Side-chain changes in an antibody Fv modelled against a DUF1330 protein

The starting design is an antibody Fv that sits against a helix, the following loop and a neighbouring strand of its target, a DUF1330 domain-containing protein from Alphaproteobacteria. All structures and binding effects described here are computed, and none is measured.

Target sequence: MAAYVIIMREESIQDQEALAEYMRRAMESPFNPKMKILAFYGASETTEGKAPDGVVIMEFPTMEDAKEWYDSPHYREARKFRHKAAPNRDIFVEGFVMPTA

Starting design: VH: EVQLVESGGGLVQPGGSLRLSCAASEFTFGLLLMSWVRQAPGKGLEWVSVIYNNGNTAYADSVKGRFTISRDNSKNTLYLQMNSLRAEDTGVYYCARDFGMIPLYWGQGTLVTVSS VL: DIQMTQSPSSLSASVGDRVTITCQASQDISNKLNWYQQKPGKAPKLLIFDASALYTGVPSRFSASGSGTDFTFTISSLQPEDIATYYCHQTRNPPRTFGQGTRLEIK

Predicted complex (target, then binder):
């Protein structure tokens, strides 16, 4: 069953050096053939609740695959800089199979 | 440090074909798109094509139907197959590794010349 | 397609001058605009992303602002090494288009 990783940047960037370091490390991350990026800080509209500053949505084949990536040595170090750059909410969501009619 | 090296440029007649390659010096993938950007002599930058992490592609209207972007992850290589070449396709072709939609690491470019 | 219009297309200024370049999008692009510097014979270099954020190692004399359709790029005190062509670049929608460029020269 597919798993989704949702990264919500809650506030605007507060530490631009940390963001730049995250970008550098992300460009040097090992390839992960299981990751599919569905949205990456695209334009968004919030119709209810507090608007996030930006949203990333990723899909993985399983929850285990998503967690393995998230806690991989390279990403574990890189995400520290993303978290330092701005408040973030990182969410793992289990997918579902659409019922057949 | 990731280095990108383009190759495969050269002189070709209108209507001809050419395949560009972009080799990365190290394995690096994260939140990645890879793209081609070209620059006609003495002119500005023009986005050509992008390939997404999931394999989806997009093209500028000026090249759609004629150019095909692809990659071989086992060789750490990006390709641009250019068919039905026209004089206006002349220029330096850069490959880039994008952070999301932002081209961040660029190669030094390879020259494509389309003339009789 | 989103058209990006830079002004001016070229300019000359003296060392120490404040230099301003503008970029106008044909439709709202929020803050999804980047600024690149390209020196002759070289690949472009990212200076500023998301309208106002300085990339790693970019000197503080560079700054930028704007959102929506109107964007401004500023060099507060021009240095000799700033001779280059400058491009704005929108990443709101494919095709991700560049401005025509602004060639900057020293008087």
């Amino acid at each position: 069953m597919a798993a989704y990783v949702i990264i919500m940047r809650e506030e605007s960037i507060q530490d631009q050096e940390a963001l730049a370091e995250y970008m550098r490390r992300a460009m040097e991350s090992p390839f992960n053939p299981k990751m599919k990026i569905l949205a990456f800080y695209g334009a968004s509209e919030t119709t209810e609740g507090k608007a996030p500053d930006g949203v990333v949505i990723m899909e993985f084949p399983t929850m285990e695959d998503a967690k393995e990536w998230y806690d991989s040595p390279h990403y574990r170090e890189a995400r520290k800089f993303r978290h330092k750059a701005a408040p973030n909410r990182d969410i793992f969501v289990e997918g579902f199979v659409m019922p057949t009619a | 440090e990731v280095q990108l090296v383009e190759s495969g440029g050269g002189l070709v007649q209108p209507g001809g074909s050419l395949r560009l390659s972009c080799a990365a010096s190290e394995f690096t993938f994260g939140l990645l798109l890879m793209s081609w950007v070209r620059q006609a002599p003495g002119k500005g930058l023009e986005w050509v094509s992008v390939i997404y992490n999931n394999g989806n592609t997009a093209y500028a209207d000026s090249v759609k139907g004629r150019f095909t972007i692809s990659r071989d992850n086992s060789k750490n290589t990006l390709y641009l197959q250019m068919n039905s070449l026209r004089a206006e396709d002349t220029g330096v072709y850069y490959c880039a590794r994008d952070f999301g939609m932002i081209p961040l690491y660029w190669g030094q470019g390879t020259l494509v010349t389309v003339s009789s | 397609d989103i058209q990006m219009t830079q002004s001016p297309s070229s300019l000359s200024a003296s060392v120490g001058d404040r230099v301003t370049i503008t970029c106008q999008a044909s439709q709202d692009i929020s803050n999804k605009l980047n600024w690149y510097q390209q020196k002759p014979g070289k690949a472009p270099k990212l200076l500023i992303f998301d309208a106002s954020a300085l990339y790693t190692g970019v000197p503080s004399r560079f700054s930028a602002s704007g959102s929506g359709t109107d964007f401004t790029f500023t060099i507060s005190s021009l240095q000799p090494e700033d001779i280059a062509t400058y491009y704005c670049h929108q990443t709101r929608n494919p095709p991700r288009t560049f401005g025509q460029g602004t060639r900057l020269e020293i008087k």

Numbering runs sequentially along each chain and follows no antibody scheme. Heavy-chain CDR-H3 covers the target's helix around Met23 and Met27, while CDR-H1 reaches the loop at Phe31 and the strand at Ile37 and Phe40. Light-chain Phe49 and Tyr55 rest against the same helix. Each mutant is compared with the template, the best design up to that point.

Mutant 1. Heavy-chain D98E lengthens an acidic CDR-H3 residue that only grazes target Met27. Predicted binding is essentially unchanged, and the template stays. Glu98 remains just as peripheral, although heavy-chain Leu33 now meets target Phe40. Keeping the charge at the edge of the interface probably disturbs little.

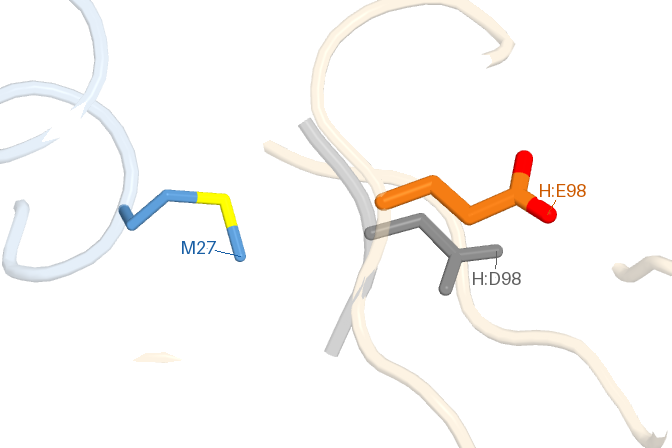
Heavy-chain D98E beside target Met27, with the old side chain in gray, the new one in orange and the target in blue. Only one of the repeated predictions is pictured each time, with dashes for its possible hydrogen bonds; the description keeps to bonds found in a majority of the models.

Mutant 2. Heavy-chain F99W enlarges the CDR-H3 ring that lies against target Tyr22, Met23, Ala26, Met27 and Phe40. The result is a predicted gain, and this mutant becomes the template. Trp99 keeps the same partners, and its broader indole probably fills this hydrophobic site between helix and strand more completely. In CDR-H1, Phe27 gains contact with target Glu28, and Thr28 gains a hydrogen bond to the backbone of target Phe31.

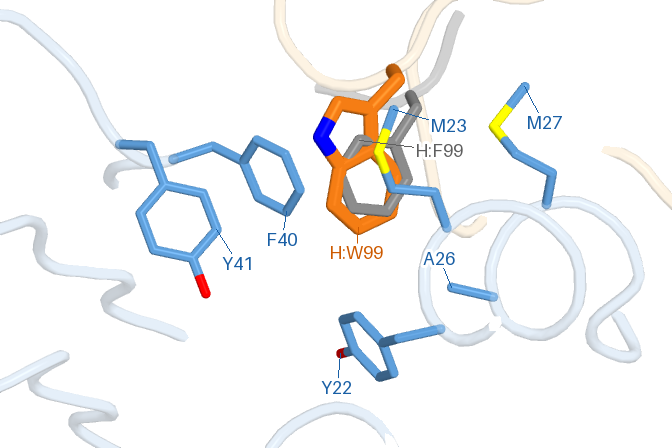
Heavy-chain F99W with target Tyr22, Met23, Ala26, Met27, Phe40 and Tyr41.

Mutant 3. Heavy-chain W99M puts a flexible, nonpolar side chain into that same site. It is predicted to impair binding severely and is discarded. The model no longer places the antibody with confidence. Hydrophobicity alone appears insufficient here, presumably because methionine lacks the broad, rigid face of a ring.

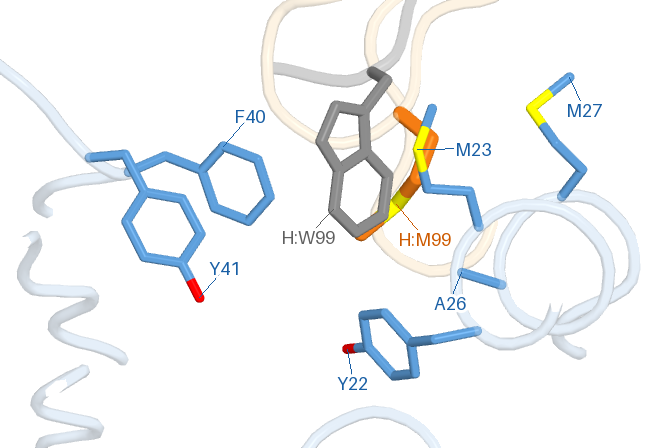
Heavy-chain W99M with target Tyr22, Met23, Ala26, Met27, Phe40 and Tyr41.

Mutant 4. Heavy-chain T28L/G100I alters two loops. Thr28 hydrogen-bonds to the backbone of target Ser29 and Phe31 and rests on Pro30 and Phe31, while Gly100 scarcely reaches target Phe40. A large predicted loss follows, so the template stands. Leu28 loses the hydrogen bonds and only brushes Ser29. Ile100 does press against Phe40, but heavy-chain Asn54 and light-chain Arg92 part from target Lys36 and Ala43, respectively. Either the missing polar contacts or added bulk beside Trp99 could be responsible.

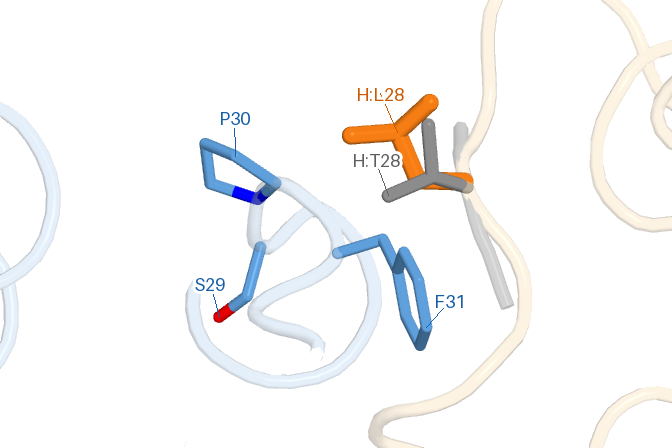
Heavy-chain T28L with target Ser29, Pro30 and Phe31.

Mutant 5. Heavy-chain G30R/W99Y adds a charged side chain where Gly30 skims target Phe31, and substitutes a phenol for the indole in the hydrophobic site. By the model, the mutant is far less likely to bind, and it is dropped. No reliable binding geometry emerges. Burying a tyrosine hydroxyl may be costly, or arginine may crowd CDR-H1, but the two effects cannot be separated.

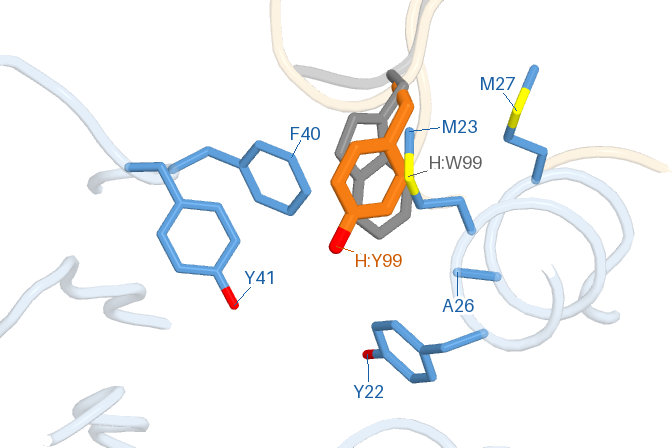
Heavy-chain W99Y with target Tyr22, Met23, Ala26, Met27, Phe40 and Tyr41.

Mutant 6. Heavy-chain R97Y/W99L replaces both the indole and Arg97, which lies against target Met27 and hydrogen-bonds to its backbone. Predicted binding falls sharply, and neither change is kept. The modelled complex is too uncertain to yield contacts. Leucine may underfill the site, as methionine seemed to, although Tyr97 could also contribute.

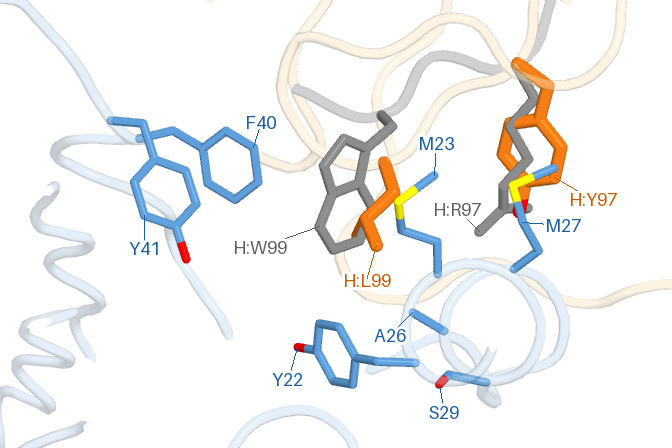
Heavy-chain W99L/R97Y with target Tyr22, Met23, Ala26, Met27, Ser29, Phe40 and Tyr41.

Mutant 7. Heavy-chain W99L is paired with light-chain S52T, at a CDR-L2 serine in marginal contact with target Gln16. This gives a large predicted loss and leaves the template in place. Again the antibody finds no dependable position. Since the serine change is conservative and peripheral, removal of the indole is the likelier cause.

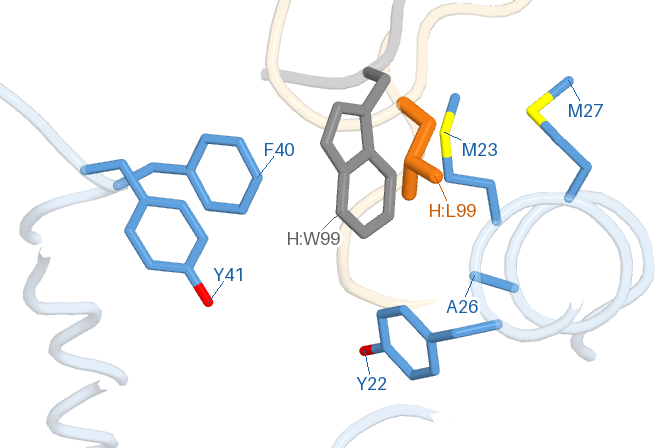
Heavy-chain W99L with target Tyr22, Met23, Ala26, Met27, Phe40 and Tyr41.

Mutant 8. Heavy-chain L32Y and light-chain R92H change a leucine touching target Met27 and Phe40 and a CDR-L3 arginine touching target Ala43. The pair is predicted to impair binding greatly and is set aside. The model cannot settle on a docking arrangement. Tyrosine may be too bulky or polar next to the site that Trp99 occupies, but His92 is not excluded as a cause.

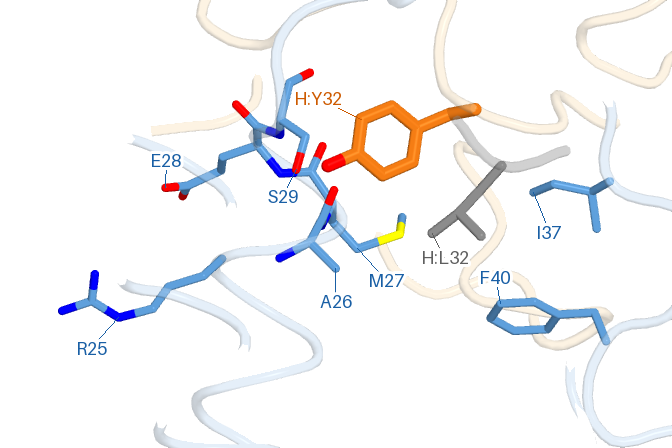
Heavy-chain L32Y, laid onto the template's pose, with target Arg25, Ala26, Met27, Glu28, Ser29, Ile37 and Phe40.

Mutant 9. Heavy-chain W99F/G100L restores the original ring in the hydrophobic site and enlarges the glycine that skims target Phe40. The model rates it much less likely to bind, and the template is retained. Phe99 keeps the indole's partners, and Leu100 reaches target Phe40 and Tyr41. However, contacts with target Glu28, Lys36 and Ala43 disappear, and light-chain Lys32 approaches the like-charged target Arg9. Reversing F99W probably explains part of the loss, and bulk at position 100 may also shift the antibody.

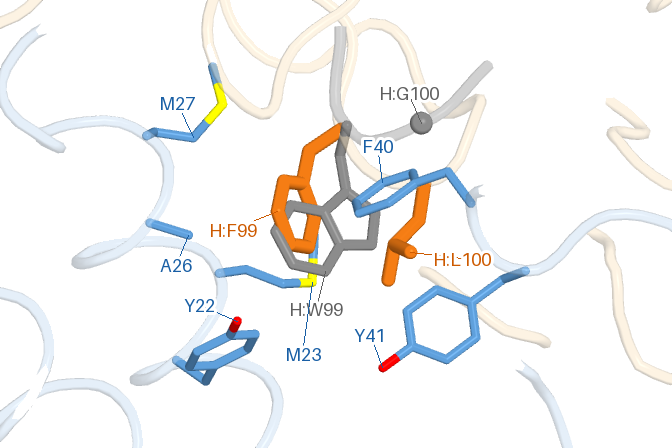
Heavy-chain W99F/G100L with target Tyr22, Met23, Ala26, Met27, Phe40 and Tyr41.

Mutant 10. Heavy-chain F29Y and light-chain R92Y introduce tyrosines where Phe29 now only grazes target Phe31 and Arg92 meets target Ala43. The prediction hardly moves, so the template stays. Tyr29 lightly touches target Ser29, Pro30 and Phe31, and Tyr92 keeps the Ala43 contact, while the CDR-H1 contacts gained in mutant 2 lapse. Both positions appear to accommodate tyrosine, unless opposing effects cancel.

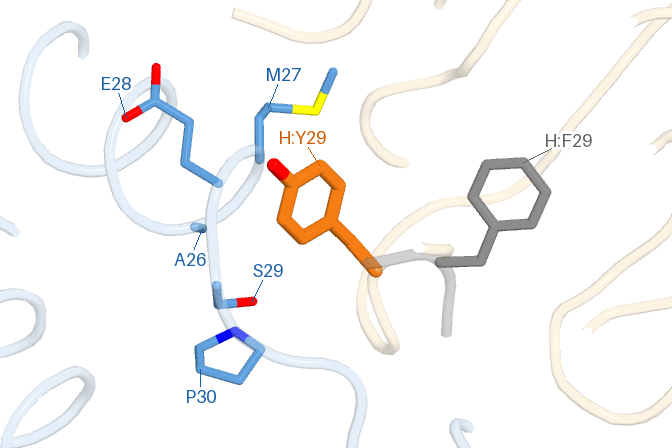
Heavy-chain F29Y with target Ala26, Met27, Glu28, Ser29 and Pro30.

Mutant 11. Light-chain A53I/Y55W enlarges two CDR-L2 residues: Ala53, which barely reaches target Gln16, and Tyr55, which rests on target Met23. The changes are predicted to improve binding, and both enter the template. Ile53 now lies against Gln16, Trp55 spans target Ala20, Met23 and Arg24, and heavy-chain Leu104 also reaches Met23. Wider coverage of the helix probably outweighs the loss of contacts with target Lys36, Ala43 and the Phe31 backbone, though neither change can be credited alone.

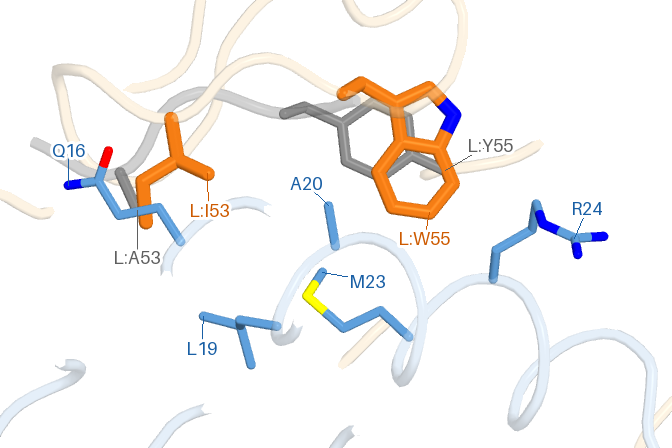
Light-chain Y55W/A53I with target Gln16, Leu19, Ala20, Met23 and Arg24.

Mutant 12. Heavy-chain L32F/W99L adds a ring at Leu32, which has no stable target contact in this template, and removes the one lying between target Met23 and Phe40. The predicted loss is large, and the mutant is rejected. Its position on the target is unresolved. A ring in CDR-H1 apparently cannot stand in for Trp99, and may itself fit poorly.

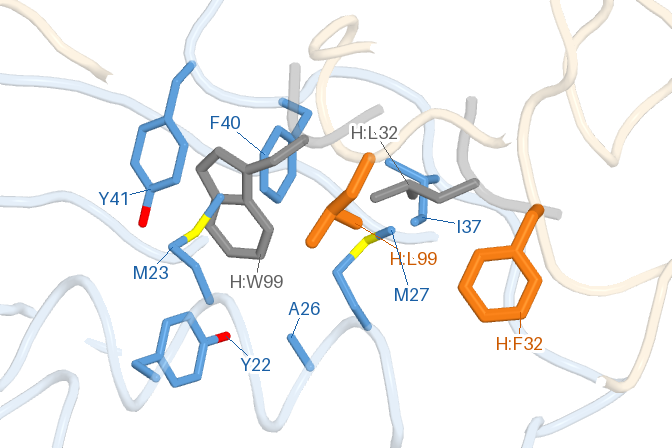
Heavy-chain W99L/L32F with target Tyr22, Met23, Ala26, Met27, Ile37, Phe40 and Tyr41.

Mutant 13. Heavy-chain R97N/D98E changes the arginine that lies against target Met27 and the aspartate that grazes it. By the model, this mutant is more likely to bind, and it becomes the template. Asn97 and Glu98 make much the same contacts as their predecessors, and heavy-chain Val2 newly meets target Glu28. The contacts offer little explanation. D98E alone was neutral on an earlier template, which points tentatively to Asn97 or to the combination.

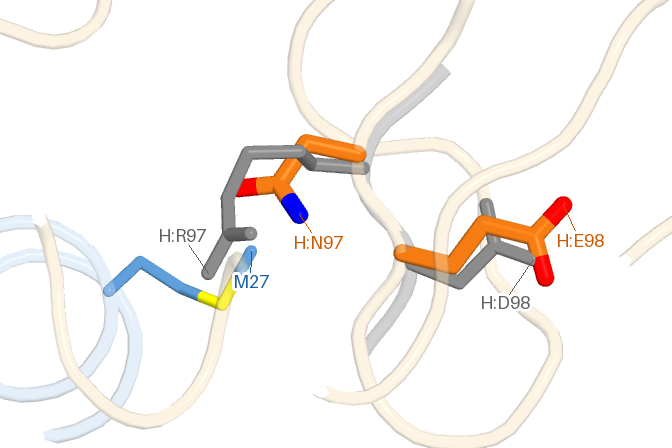
Heavy-chain R97N/D98E with target Met27.

Mutant 14. Light-chain W55F shrinks the ring that spans target Ala20, Met23 and Arg24. A steep predicted loss results, and Trp55 stays. Phe55 reaches only Met23, as the original tyrosine did, and light-chain Thr56 loses target Ala20. This single change suggests that the indole's reach along the helix matters.

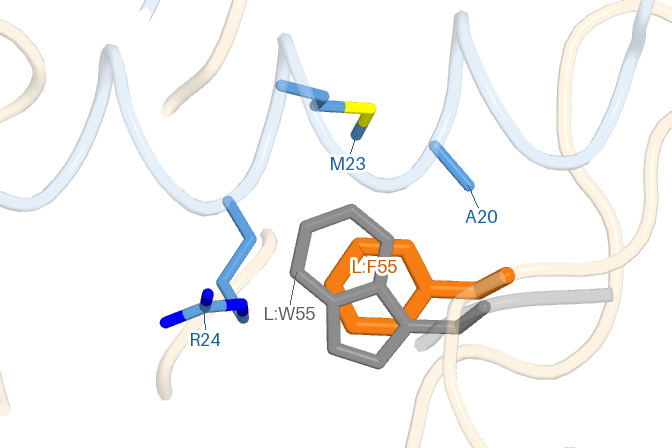
Light-chain W55F with target Ala20, Met23 and Arg24.

Mutant 15. Heavy-chain T28V swaps a hydroxyl for a methyl group. In this template, Thr28 hydrogen-bonds to target Ser29 and to the backbone of Pro30 and Asn32, and touches Met35. Predicted binding is about the same, and the change is not adopted. Val28 gives up those bonds and lies against target Glu28 and Ser29, while heavy-chain Val2 loses Glu28. The hydrogen bonds therefore seem replaceable by packing from a side chain of similar shape.

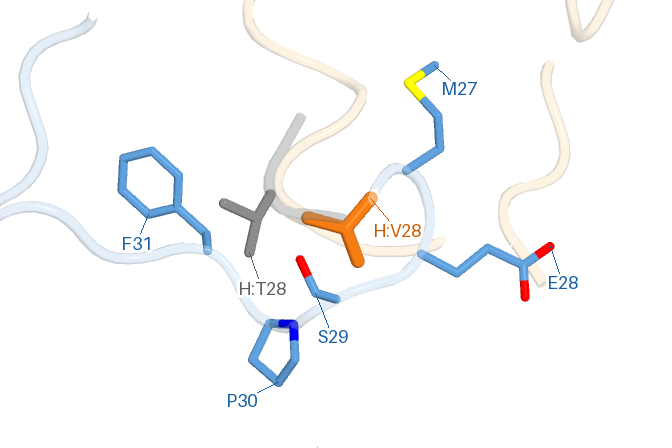
Heavy-chain T28V, with the old binder laid onto the new pose, beside target Met27, Glu28, Ser29, Pro30 and Phe31.

The best design overall is mutant 13, which carries heavy-chain R97N/D98E/F99W and light-chain A53I/Y55W. Its interface is modelled with confidence, and it is predicted to bind far better than the starting design.

Final design: VH: EVQLVESGGGLVQPGGSLRLSCAASEFTFGLLLMSWVRQAPGKGLEWVSVIYNNGNTAYADSVKGRFTISRDNSKNTLYLQMNSLRAEDTGVYYCANEWGMIPLYWGQGTLVTVSS VL: DIQMTQSPSSLSASVGDRVTITCQASQDISNKLNWYQQKPGKAPKLLIFDASILWTGVPSRFSASGSGTDFTFTISSLQPEDIATYYCHQTRNPPRTFGQGTRLEIK

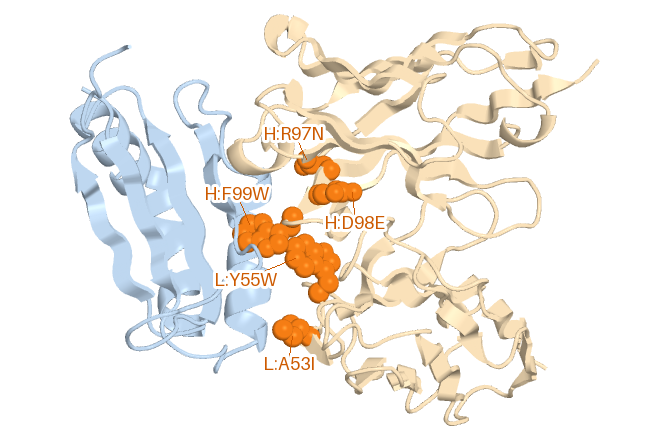
The whole final complex, with the target in pale blue, the binder in pale orange and side chains that differ from the start as orange spheres.

Against this target, the predictions favor broad, mostly nonpolar coverage of the helix from Gln16 to Glu28. Tryptophan is preferred at heavy-chain 99, between that helix and target Phe40, and at light-chain 55, across target Ala20, Met23 and Arg24. Light-chain Phe49 and Ile53 and heavy-chain Leu104 and Tyr105 extend the coverage, and heavy-chain Asn97 and Glu98 are favored as a pair. In CDR-H1, hydrophobic side chains meet target Phe31, Ile37 and Phe40, and position 28 accepts threonine or valine.

The predictions argue most clearly against shrinking either tryptophan. Bulky replacements for heavy-chain Gly100, aromatic rings at heavy-chain 32, and heavy-chain Leu28, Arg30 or Tyr97 also warrant caution, although each was tested only alongside another change.